Ribonuclease E inhibitor RraB from Duganella posed a mixed chemical problem: acidic side chains lay among aromatic and aliphatic ones, with a polar loop alongside. An antibody Fv had to cover the greasy patches without burying unpartnered charges. All structures and effects on binding described here came from prediction, and none from laboratory measurement.

Target sequence: MFSNMRKNAPWKVDGPLLWGYFFDGQDRKKLEQLAAELNGKGYGTVGINAQQDKLVLHVEKVETHTPASLDDRDQEFYAVAERYGVFYDGMDVGPAVAPAK

Starting Fv: VH: EVQLLESGPELVRLGASVKVSCKASGYIFHSHKIYWVKQSHGKSLEWIGYIRTGSGRASYNQKFKGKATLTVDKSSSTAFMHLNSLTSEDSAVYYCARFSFRLLFGGPFSYWGQGTSVTVSS VL: DIVMTQAAPSVPVTPGESVSISCRSSKSLVGDDGTTYLYWFLQRPGQSPQLLIYRVSNRFSGVPDRFSGSGSGTAFTLRISKVEAEDVGVYYCMQYLRSPITFGGGTKLDVK

Backbone model:
């Protein structure tokens, strides 16, 4: 991922970026409780939207990652998802600052 | 290089079972799902289900519940599809795939295995 | 289930010409987030499917700009300008909005 981002992204990829994280489940209340825990850790909630006959929580945070820290984040989010009885569905990334107009 | 390598062709008897493997190699830390797709000879594609590699939990197309069982071995980065009680309608090419249709980065990741031919004979 | 329909099972084309491939869905593919979950794949002879277009009109990495997608709601079109011999294969539309994921029946591009 990082080498592909360095080759193809129109922005700097080695510093702070906007990272998105996705969880899904059937129970809106559990996803809301998860979002609240993550808000307390500095994640912003983008929304909870219906998709594929389930609800998808999208949270985001500006932060810096390496391949190692992304793997650590995956393990953390697998564990927190299990505590809430929901699923961690992965991440994506974009620029930390909106592109100039 | 990201690659999904499926197990080789299978010739199996009517009523038997078969297990297809799909080994992921390369670095795909954003994708937590392996999808399985059936293509009968000269026909369209049918989604069977997917499995979340982190939790091992699967979601199935209702048409394939009871026919297919999806599992994963995280330590070997390998997903498996087990088909039971085979009939001639199960003869097909079976693909595994990893892809994400998320919106934030510069496009989805989309990787397909080479396909596993399963032929059910009487 | 959302039914995906590709009315033309094949379309003949001469290299250098343009072609359009149609796909219709039985229900709107617009999700709560405003995204339209319509995707196009190409399966060349003897190969696995490959992603061409995601979310109606976005070309996947490495896909030539002669491929373009358009449409909204329930009606979608894949356009191939200046068709090349390598474009031969079967084109599938797919929806990702609702479970089960469903594909169209395919449209074979028959390059002469």
């Amino acid at each position: 991922m990082f080498s592909n981002m360095r080759k193809n992204a129109p922005w700097k990829v080695d510093g702070p970026l906007l990272w998105g994280y996705f969880f899904d489940g059937q129970d809106r209340k559990k996803l809301e409780q998860l979002a609240a825990e993550l808000n307390g850790k500095g994640y912003g909630t983008v929304g909870i939207n219906a998709q594929q006959d389930k609800l998808v929580l999208h949270v985001e945070k500006v932060e810096t990652h390496t391949p190692a820290s992304l793997d650590d984040r995956d393990q953390e989010f697998y564990a927190v998802a299990e505590r809430y009885g929901v699923f961690y569905d992965g991440m994506d990334v974009g620029p930390a600052v909106a592109p100039a107009k | 290089e990201v690659q999904l390598l499926e197990s080789g062709p299978e010739l199996v008897r009517l009523g038997a079972s078969v297990k297809v493997s799909c080994k992921a190699s390369g670095y795909i830390f954003h994708s937590h799902k392996i999808y399985w797709v059936k293509q009968s000879h000269g026909k369209s594609l049918e989604w069977i289900g997917y499995i979340r590699t982190g939790s091992g939990r699967a979601s199935y197309n209702q048409k394939f519940k009871g026919k297919a069982t999806l599992t994963v071995d995280k330590s070997s980065s390998t997903a498996f599809m087990h088909l039971n009680s085979l009939t001639s309608e199960d003869s097909a090419v079976y693909y595994c795939a990893r892809f994400s249709f998320r919106l934030l980065f510069g496009g989805p990741f989309s990787y397909w295995g080479q396909g596993t031919s399963v032929t059910v004979s009487s | 289930d959302i039914v995906m329909t590709q009315a033309a099972p094949s379309v003949p084309v001469t290299p250098g010409e343009s072609v359009s491939i149609s796909c219709r869905s039985s229900k709107s593919l617009v999700g709560d987030d405003g995204t339209t979950y319509l995707y196009w794949f190409l399966q060349r002879p003897g190969q696995s499917p490959q992603l061409l277009i995601y979310r109606v009109s976005n070309r996947f990495s490495g896909v030539p700009d002669r491929f373009s997608g358009s449409g909204s709601g329930t009606a979608f079109t894949l356009r191939i300008s200046k068709v090349e011999a390598e474009d031969v294969g079967v084109y599938y539309c797919m929806q990702y909005l609702r479970s089960p994921i469903t594909f169209g029946g395919g449209t074979k591009l028959d390059v002469k």

Numbering runs sequentially along each chain, and residues not marked heavy or light belong to the target. Initially, heavy Lys33 and Arg102 formed salt bridges with Asp89, heavy Arg52 paired with Asp24, and light CDR3 met the Gln52 loop. This Fv served as the working design.

The first design put asparagine in place of heavy His32 and tyrosine in place of both heavy Leu104 and Phe105. It ranked lower. The two original CDR3 residues had rested against Asp92 and Val93. The variant could not be placed reliably, leaving the cause open.

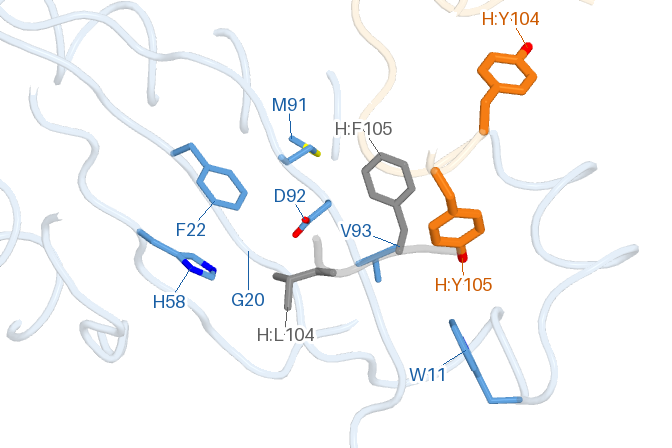
Tyrosines in place of heavy Leu104 and Phe105, overlaid on the earlier pose near Asp92 and Val93, with old side chains gray, new ones orange and target residues blue. Each close-up shows one of several predicted models, with close polar atoms joined by dashes; the description keeps to bonds found in a majority of the models.

Asparagine in place of heavy His30, histidine in place of heavy Arg57 and tyrosine in place of heavy Leu104 probably reduced predicted binding. Heavy Arg57 had leaned on Phe87, but no dependable pose showed what replaced that contact.

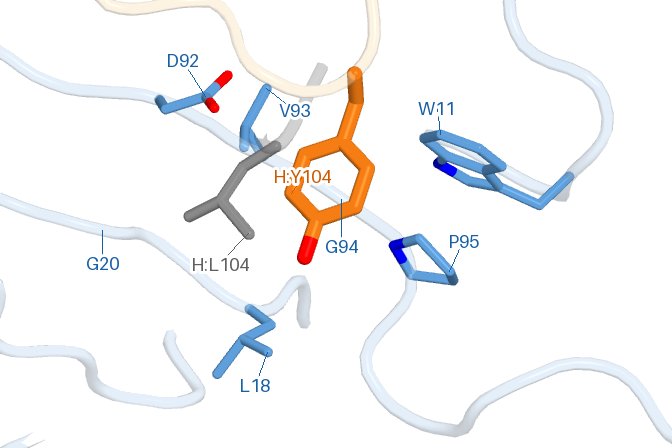
Tyrosine in place of heavy Leu104, near Asp92 and Val93.

In heavy CDR1, histidine in place of Phe29, isoleucine in place of His30 and leucine in place of His32 weakened the modelled interaction. Only heavy His32 had even grazed the target, and the new pose was uncertain. A disturbed loop shape was one possible explanation.

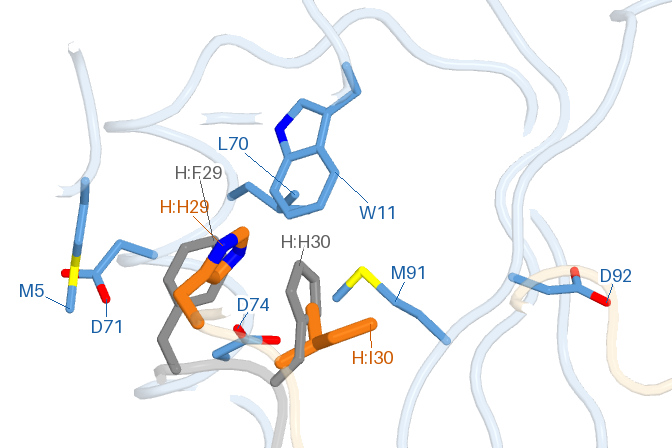
Histidine in place of heavy Phe29 and isoleucine in place of heavy His30, near Asp71 and Asp74.

Glutamine in place of heavy Arg57, alone in CDR2, improved predicted binding. Both side chains lay against Phe87, so that contact apparently needed no positive charge. Elsewhere, heavy Phe101 reached Asp89 and light Tyr37 reached Gln51. This became the working design.

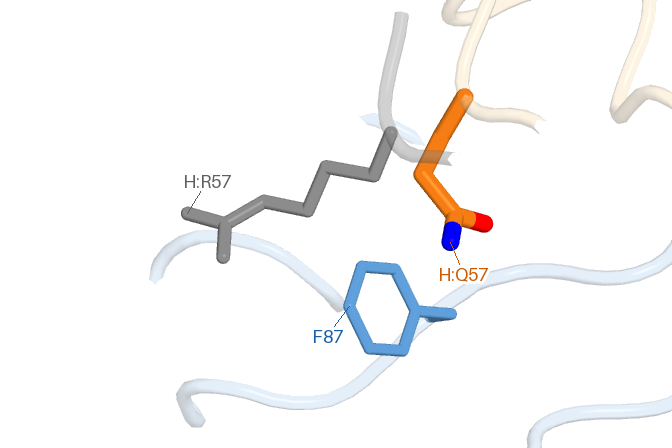
Glutamine in place of heavy Arg57, beside Phe87.

With methionine in place of heavy Arg52, isoleucine in place of heavy Leu103 and threonine in place of light Asp32, the design ranked far lower. Heavy Arg52 had bridged Asp24 and Asp89, while light Asp32 had hydrogen-bonded to Asn49 and the Ala50 backbone. No reliable pose emerged, though methionine's inability to form salt bridges was a plausible contributor.

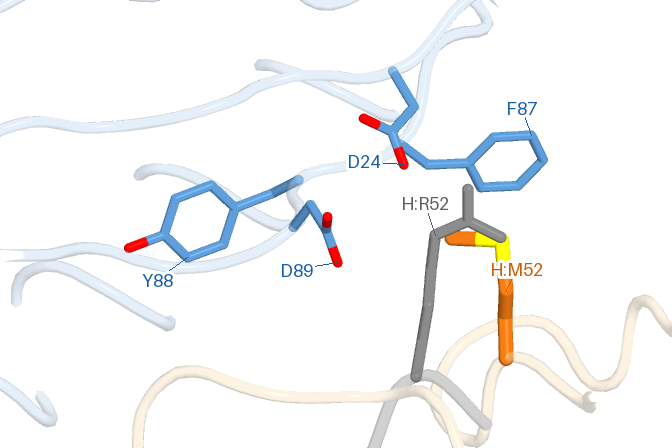
Methionine in place of heavy Arg52, near Asp24, Phe87 and Asp89.

Glycine in place of heavy Ser31, proline in place of heavy Phe105 and alanine in place of light Ser99 greatly reduced predicted binding. The originals had, respectively, bonded to Asp74, covered Met5 and Val93, and touched Gln52. Glycine lacked the hydroxyl for that bond and proline could have constrained CDR3, but the pose was too uncertain to tell.

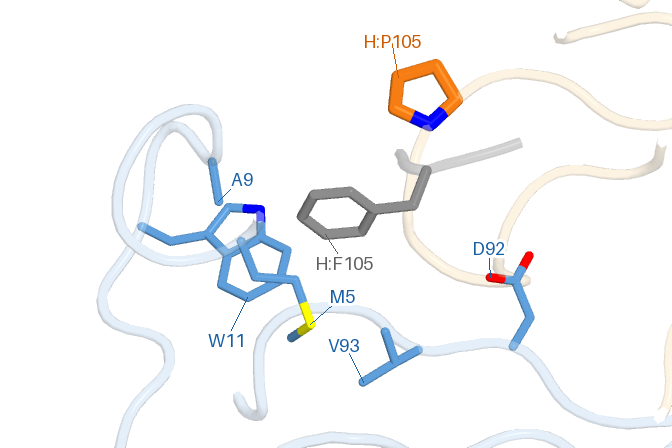
Proline in place of heavy Phe105, overlaid on the earlier pose near Met5 and Val93.

The next design had isoleucine in place of heavy Arg102, tyrosine in place of heavy Phe105 and aspartate in place of light Tyr96. The modelled interface improved. The pose shifted, heavy 102 gave up its bonds to His58, Glu60 and Asp92, and heavy 105 left Met5 and Val93. Light Asp96 added a backbone bond to Gln51, and heavy Arg52 moved clear of the like-charged Lys54. The overall fit may have outweighed the lost bonds. All three substitutions entered the working design.

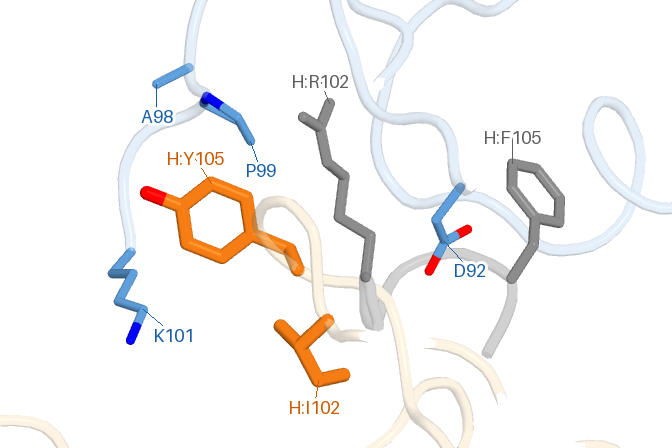
Isoleucine in place of heavy Arg102 and tyrosine in place of heavy Phe105, near Asp92, with the old binder overlaid on the new pose.

Aspartate in place of heavy Ser100, arginine in place of heavy Ile102 and tyrosine in place of heavy Leu104 left predicted binding essentially unchanged. The tyrosine kept leucine's contact with Leu18, spread across Asp92 to Gly94 and bonded to His58 and Glu60, while heavy His30 lost its packing against Asp71. The added contacts brought no net gain, and the working design stood.

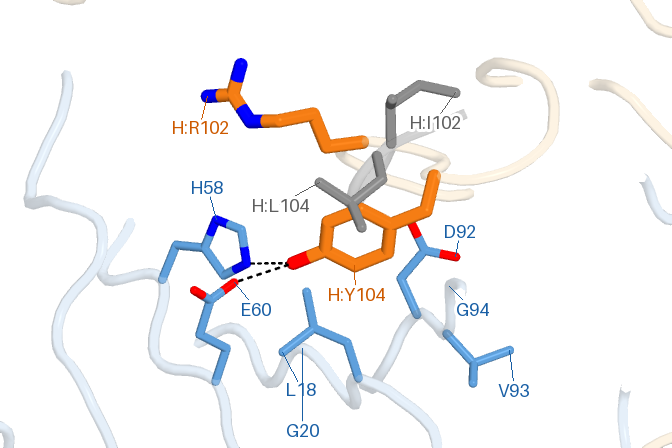
Tyrosine in place of heavy Leu104 and arginine in place of heavy Ile102, near Leu18, His58, Glu60 and Asp92.

Lysine in place of heavy Ser31, with arginine in place of heavy Ile102, made the modelled interaction much weaker. In a different pose, the arginine paired with Asp89, but heavy 31 lost its bonds to Asp74 and the Met91 backbone. Since the arginine had just been tolerated, the likelier cause was lysine, too long for the serine's niche.

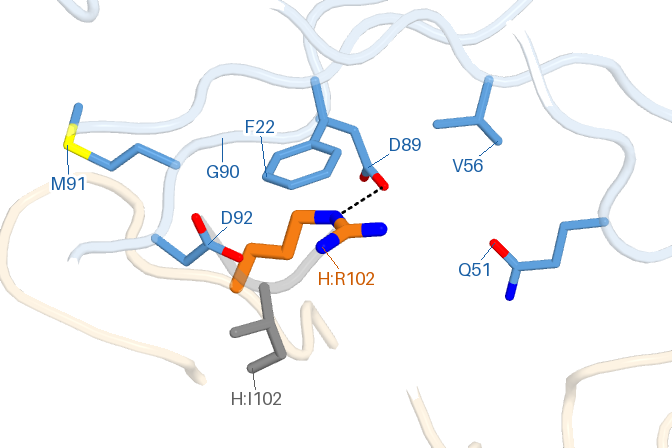
Arginine in place of heavy Ile102, near Phe22 and Asp89, with the old binder overlaid on the new pose.

Tyrosine in place of both heavy Leu104 and light Arg98 ranked higher. The pose shifted and light Leu97 settled against Gln51, yet heavy Tyr104 only skimmed Val93 and Gly94, and light Tyr98, like the arginine, hardly met Gln52. These contacts did little to explain the gain. Both tyrosines joined the working design.

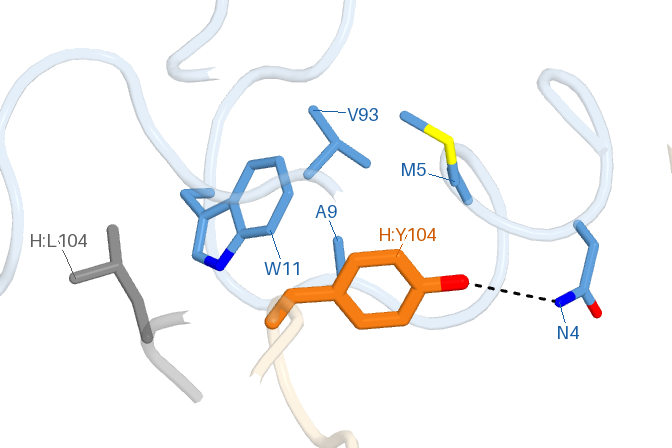
Tyrosine in place of heavy Leu104, near Trp11 and Val93, with the old binder overlaid on the new pose.

The modelled interface deteriorated sharply with phenylalanine in place of heavy Tyr35, asparagine in place of heavy Phe101 and valine in place of light Leu97. Heavy 35 lost a faint contact with Gln52, and heavy 101 left Phe22, Asp89 and Asp92. The shorter valine kept its backbone bond to Gln52 but no longer reached Gln51. Uncompensated loss of packing was the likely cost.

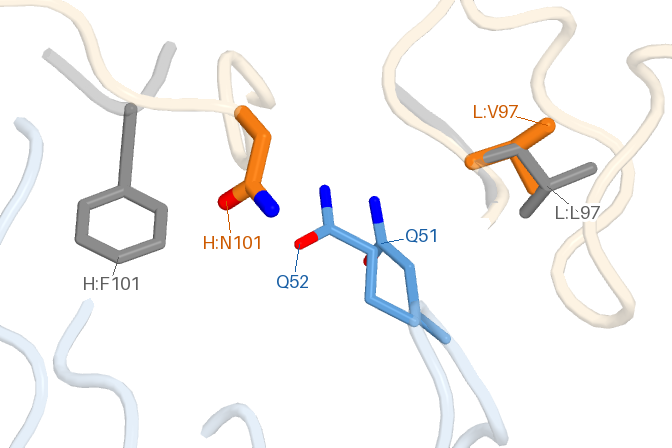
Asparagine in place of heavy Phe101 and valine in place of light Leu97, with Gln51 and Gln52 drawn and the old binder overlaid on the new pose.

Asparagine in place of heavy His30, histidine in place of heavy Ser31 and glycine in place of heavy Leu103 were expected to hurt badly. Heavy 30 lost its bonds to Asp71, Asp74 and Tyr78, and heavy 103 its slight touch on Asp92. Heavy His31 still bonded to Asp74, but not to the Met91 backbone. As the pose shifted, heavy Ile28 left Pro67, suggesting that CDR1 had loosened from the acidic helix.

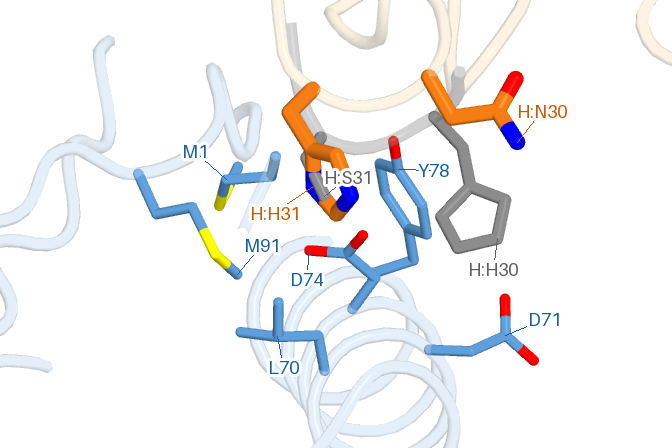
Asparagine in place of heavy His30 and histidine in place of heavy Ser31, near Asp71, Asp74 and Met91.

Glutamate in place of heavy Gln57, glycine in place of heavy Phe101 and serine in place of light Asp96 strengthened the modelled interaction. Glutamate stayed against Phe87, and light Ser96 kept the backbone bond to Gln52 while losing that to Gln51. Glycine traded the ring's contacts for a backbone bond with Val93, and heavy Leu103 now covered Leu18 and Gly20. Removing a side chain may have let CDR3 lie closer to the strand, although no design tested this alone. The working design took all three.

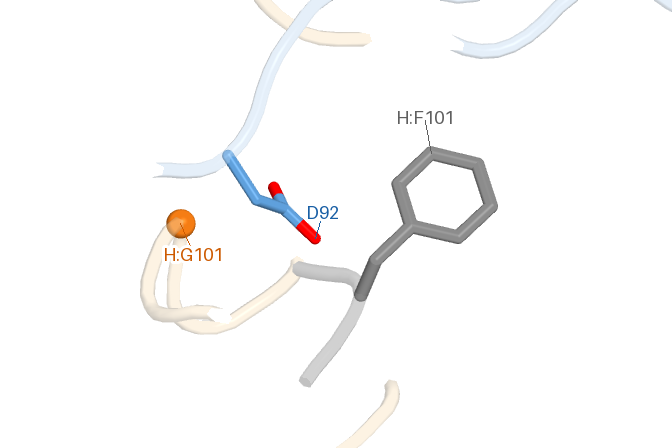
Glycine in place of heavy Phe101, near Asp92, with the old binder overlaid on the new pose.

Arginine in place of heavy Tyr111 and valine in place of light Tyr98 ranked much lower. The tyrosines had only brushed Asn4 and Gln52, respectively. The pose nevertheless shifted, breaking the bond between heavy Gly101 and Val93 and bringing heavy Lys33 near Lys54. The rings may have supported the loops indirectly.

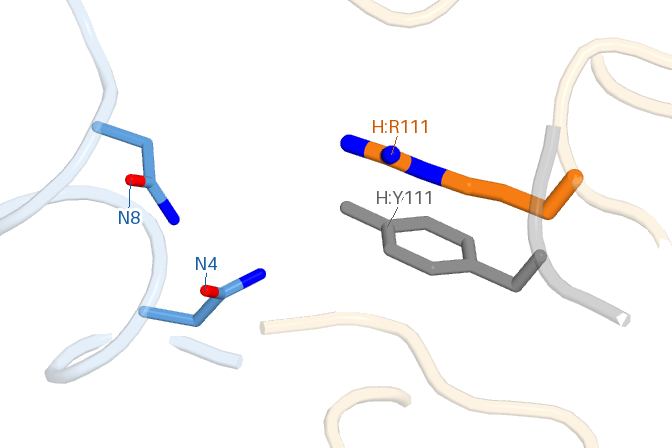
Arginine in place of heavy Tyr111, near Asn4 and Asn8.

Lysine in place of heavy Arg52, with no other substitution, reduced predicted binding severely. Salt bridges to Asp24 and Asp89 survived, but contact with Phe87 disappeared, and heavy Lys33 lost its packing against Asp89. Charge alone was evidently insufficient: arginine's flat guanidinium probably suited both the carboxylates and the neighbouring ring.

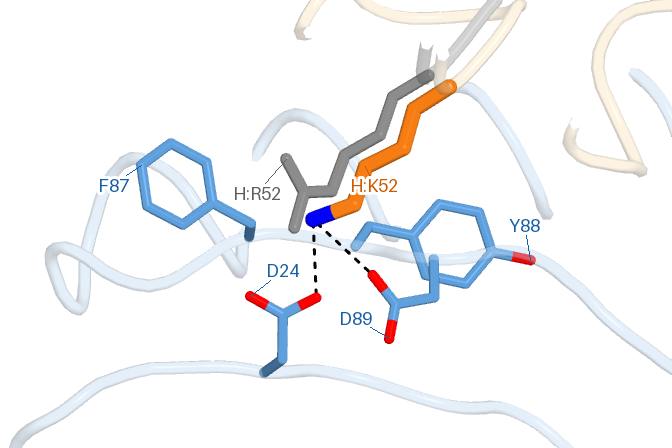
Lysine in place of heavy Arg52, near Asp24, Phe87 and Asp89.

With histidine in place of light Asp32 and threonine in place of light Ser99, the modelled interaction weakened. Threonine held Gln52 and added Asp53, whereas histidine lost the bonds to Asn49 and Ala50, and light Tyr37 lost its bond to Gln51. A compact hydrogen-bond acceptor seemed the better fit at light 32.

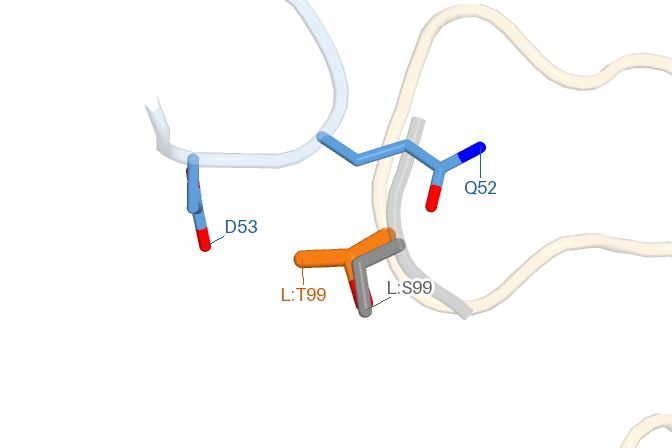
Threonine in place of light Ser99, beside Gln52 and Asp53.

Glycine in place of heavy Ser31, serine in place of heavy Gly101 and tyrosine in place of heavy Leu103 ranked far lower. The pose shifted, and heavy 31 lost Asp74 and Met91. Both new CDR3 residues lost their backbone bonds with Val93, and tyrosine abandoned the patch around Leu18 and Phe22. Two anchors appeared to have failed together.

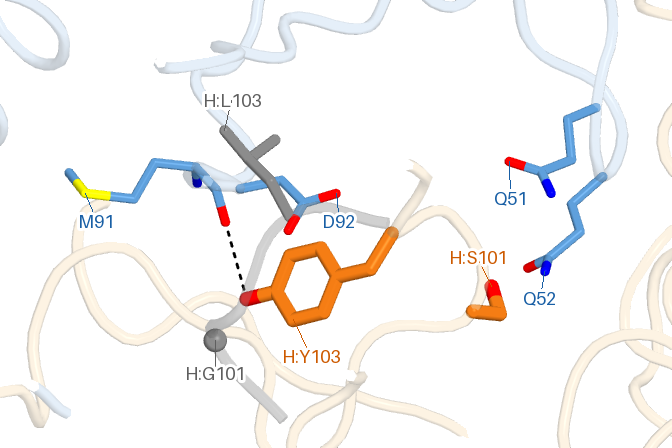
Serine in place of heavy Gly101 and tyrosine in place of heavy Leu103, near Gln51, Gln52 and Asp92, with the old binder overlaid on the new pose.

Predicted binding fell steeply with glycine in place of heavy Ser55, phenylalanine in place of heavy Leu103 and alanine in place of light Ser61. Glycine loosened the contact with Tyr78, and the previously uninvolved light 61 grazed Asn8. Phenylalanine kept the Val93 bond but missed Gly20 and Phe22, suggesting that branched leucine fitted better. Heavy His30 and His32 also lost hydrogen bonds.

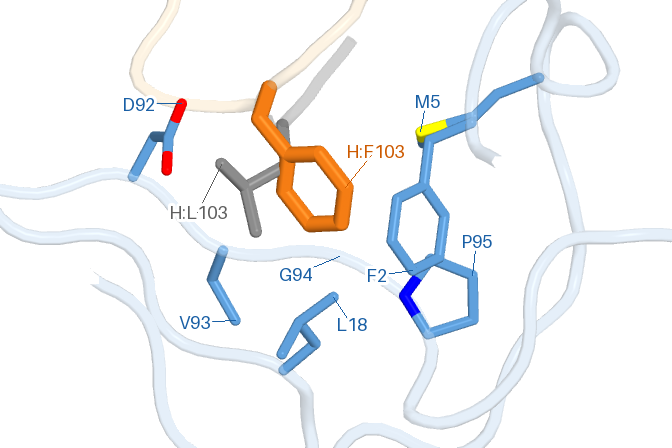
Phenylalanine in place of heavy Leu103, near Leu18, Asp92 and Val93.

The best design overall carried heavy Glu57, Gly101, Ile102, Tyr104 and Tyr105, with light Ser96 and Tyr98. It ranked far above the start, with a confidently predicted interface.

Final Fv: VH: EVQLLESGPELVRLGASVKVSCKASGYIFHSHKIYWVKQSHGKSLEWIGYIRTGSGEASYNQKFKGKATLTVDKSSSTAFMHLNSLTSEDSAVYYCARFSGILYYGGPFSYWGQGTSVTVSS VL: DIVMTQAAPSVPVTPGESVSISCRSSKSLVGDDGTTYLYWFLQRPGQSPQLLIYRVSNRFSGVPDRFSGSGSGTAFTLRISKVEAEDVGVYYCMQSLYSPITFGGGTKLDVK

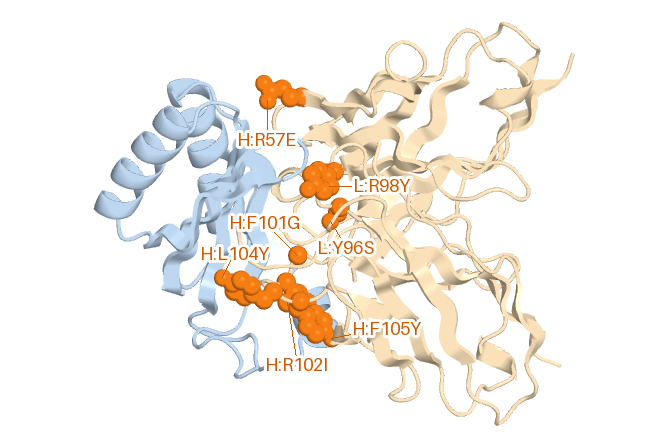
The final complex, with the target pale blue, the binder pale orange and side chains differing from the start as orange spheres.

For this target, the predictions favored histidine at heavy 30 and a small hydroxyl at heavy 31, facing Asp71, Asp74 and Met91. They favored positive charge at heavy 33 against Asp89, and specifically arginine at heavy 52 for Asp24, Asp89 and Phe87, while heavy 57 did better without arginine. Along the Val93 strand, they preferred glycine at heavy 101 for close backbone pairing and leucine at heavy 103 to cover Leu18, Gly20 and Phe22. Opposite Asn49 to Gln52, they favored aspartate at light 32, tyrosine at light 37 and backbone bonds from light 96 and 97.

They argued against lysine at heavy 52, bulk at heavy 31, aromatic rings at heavy 103 and crowding Lys54 with positive charge. Except at heavy 52 and 57, these preferences rested on combined substitutions or modelled contacts and were correspondingly less certain.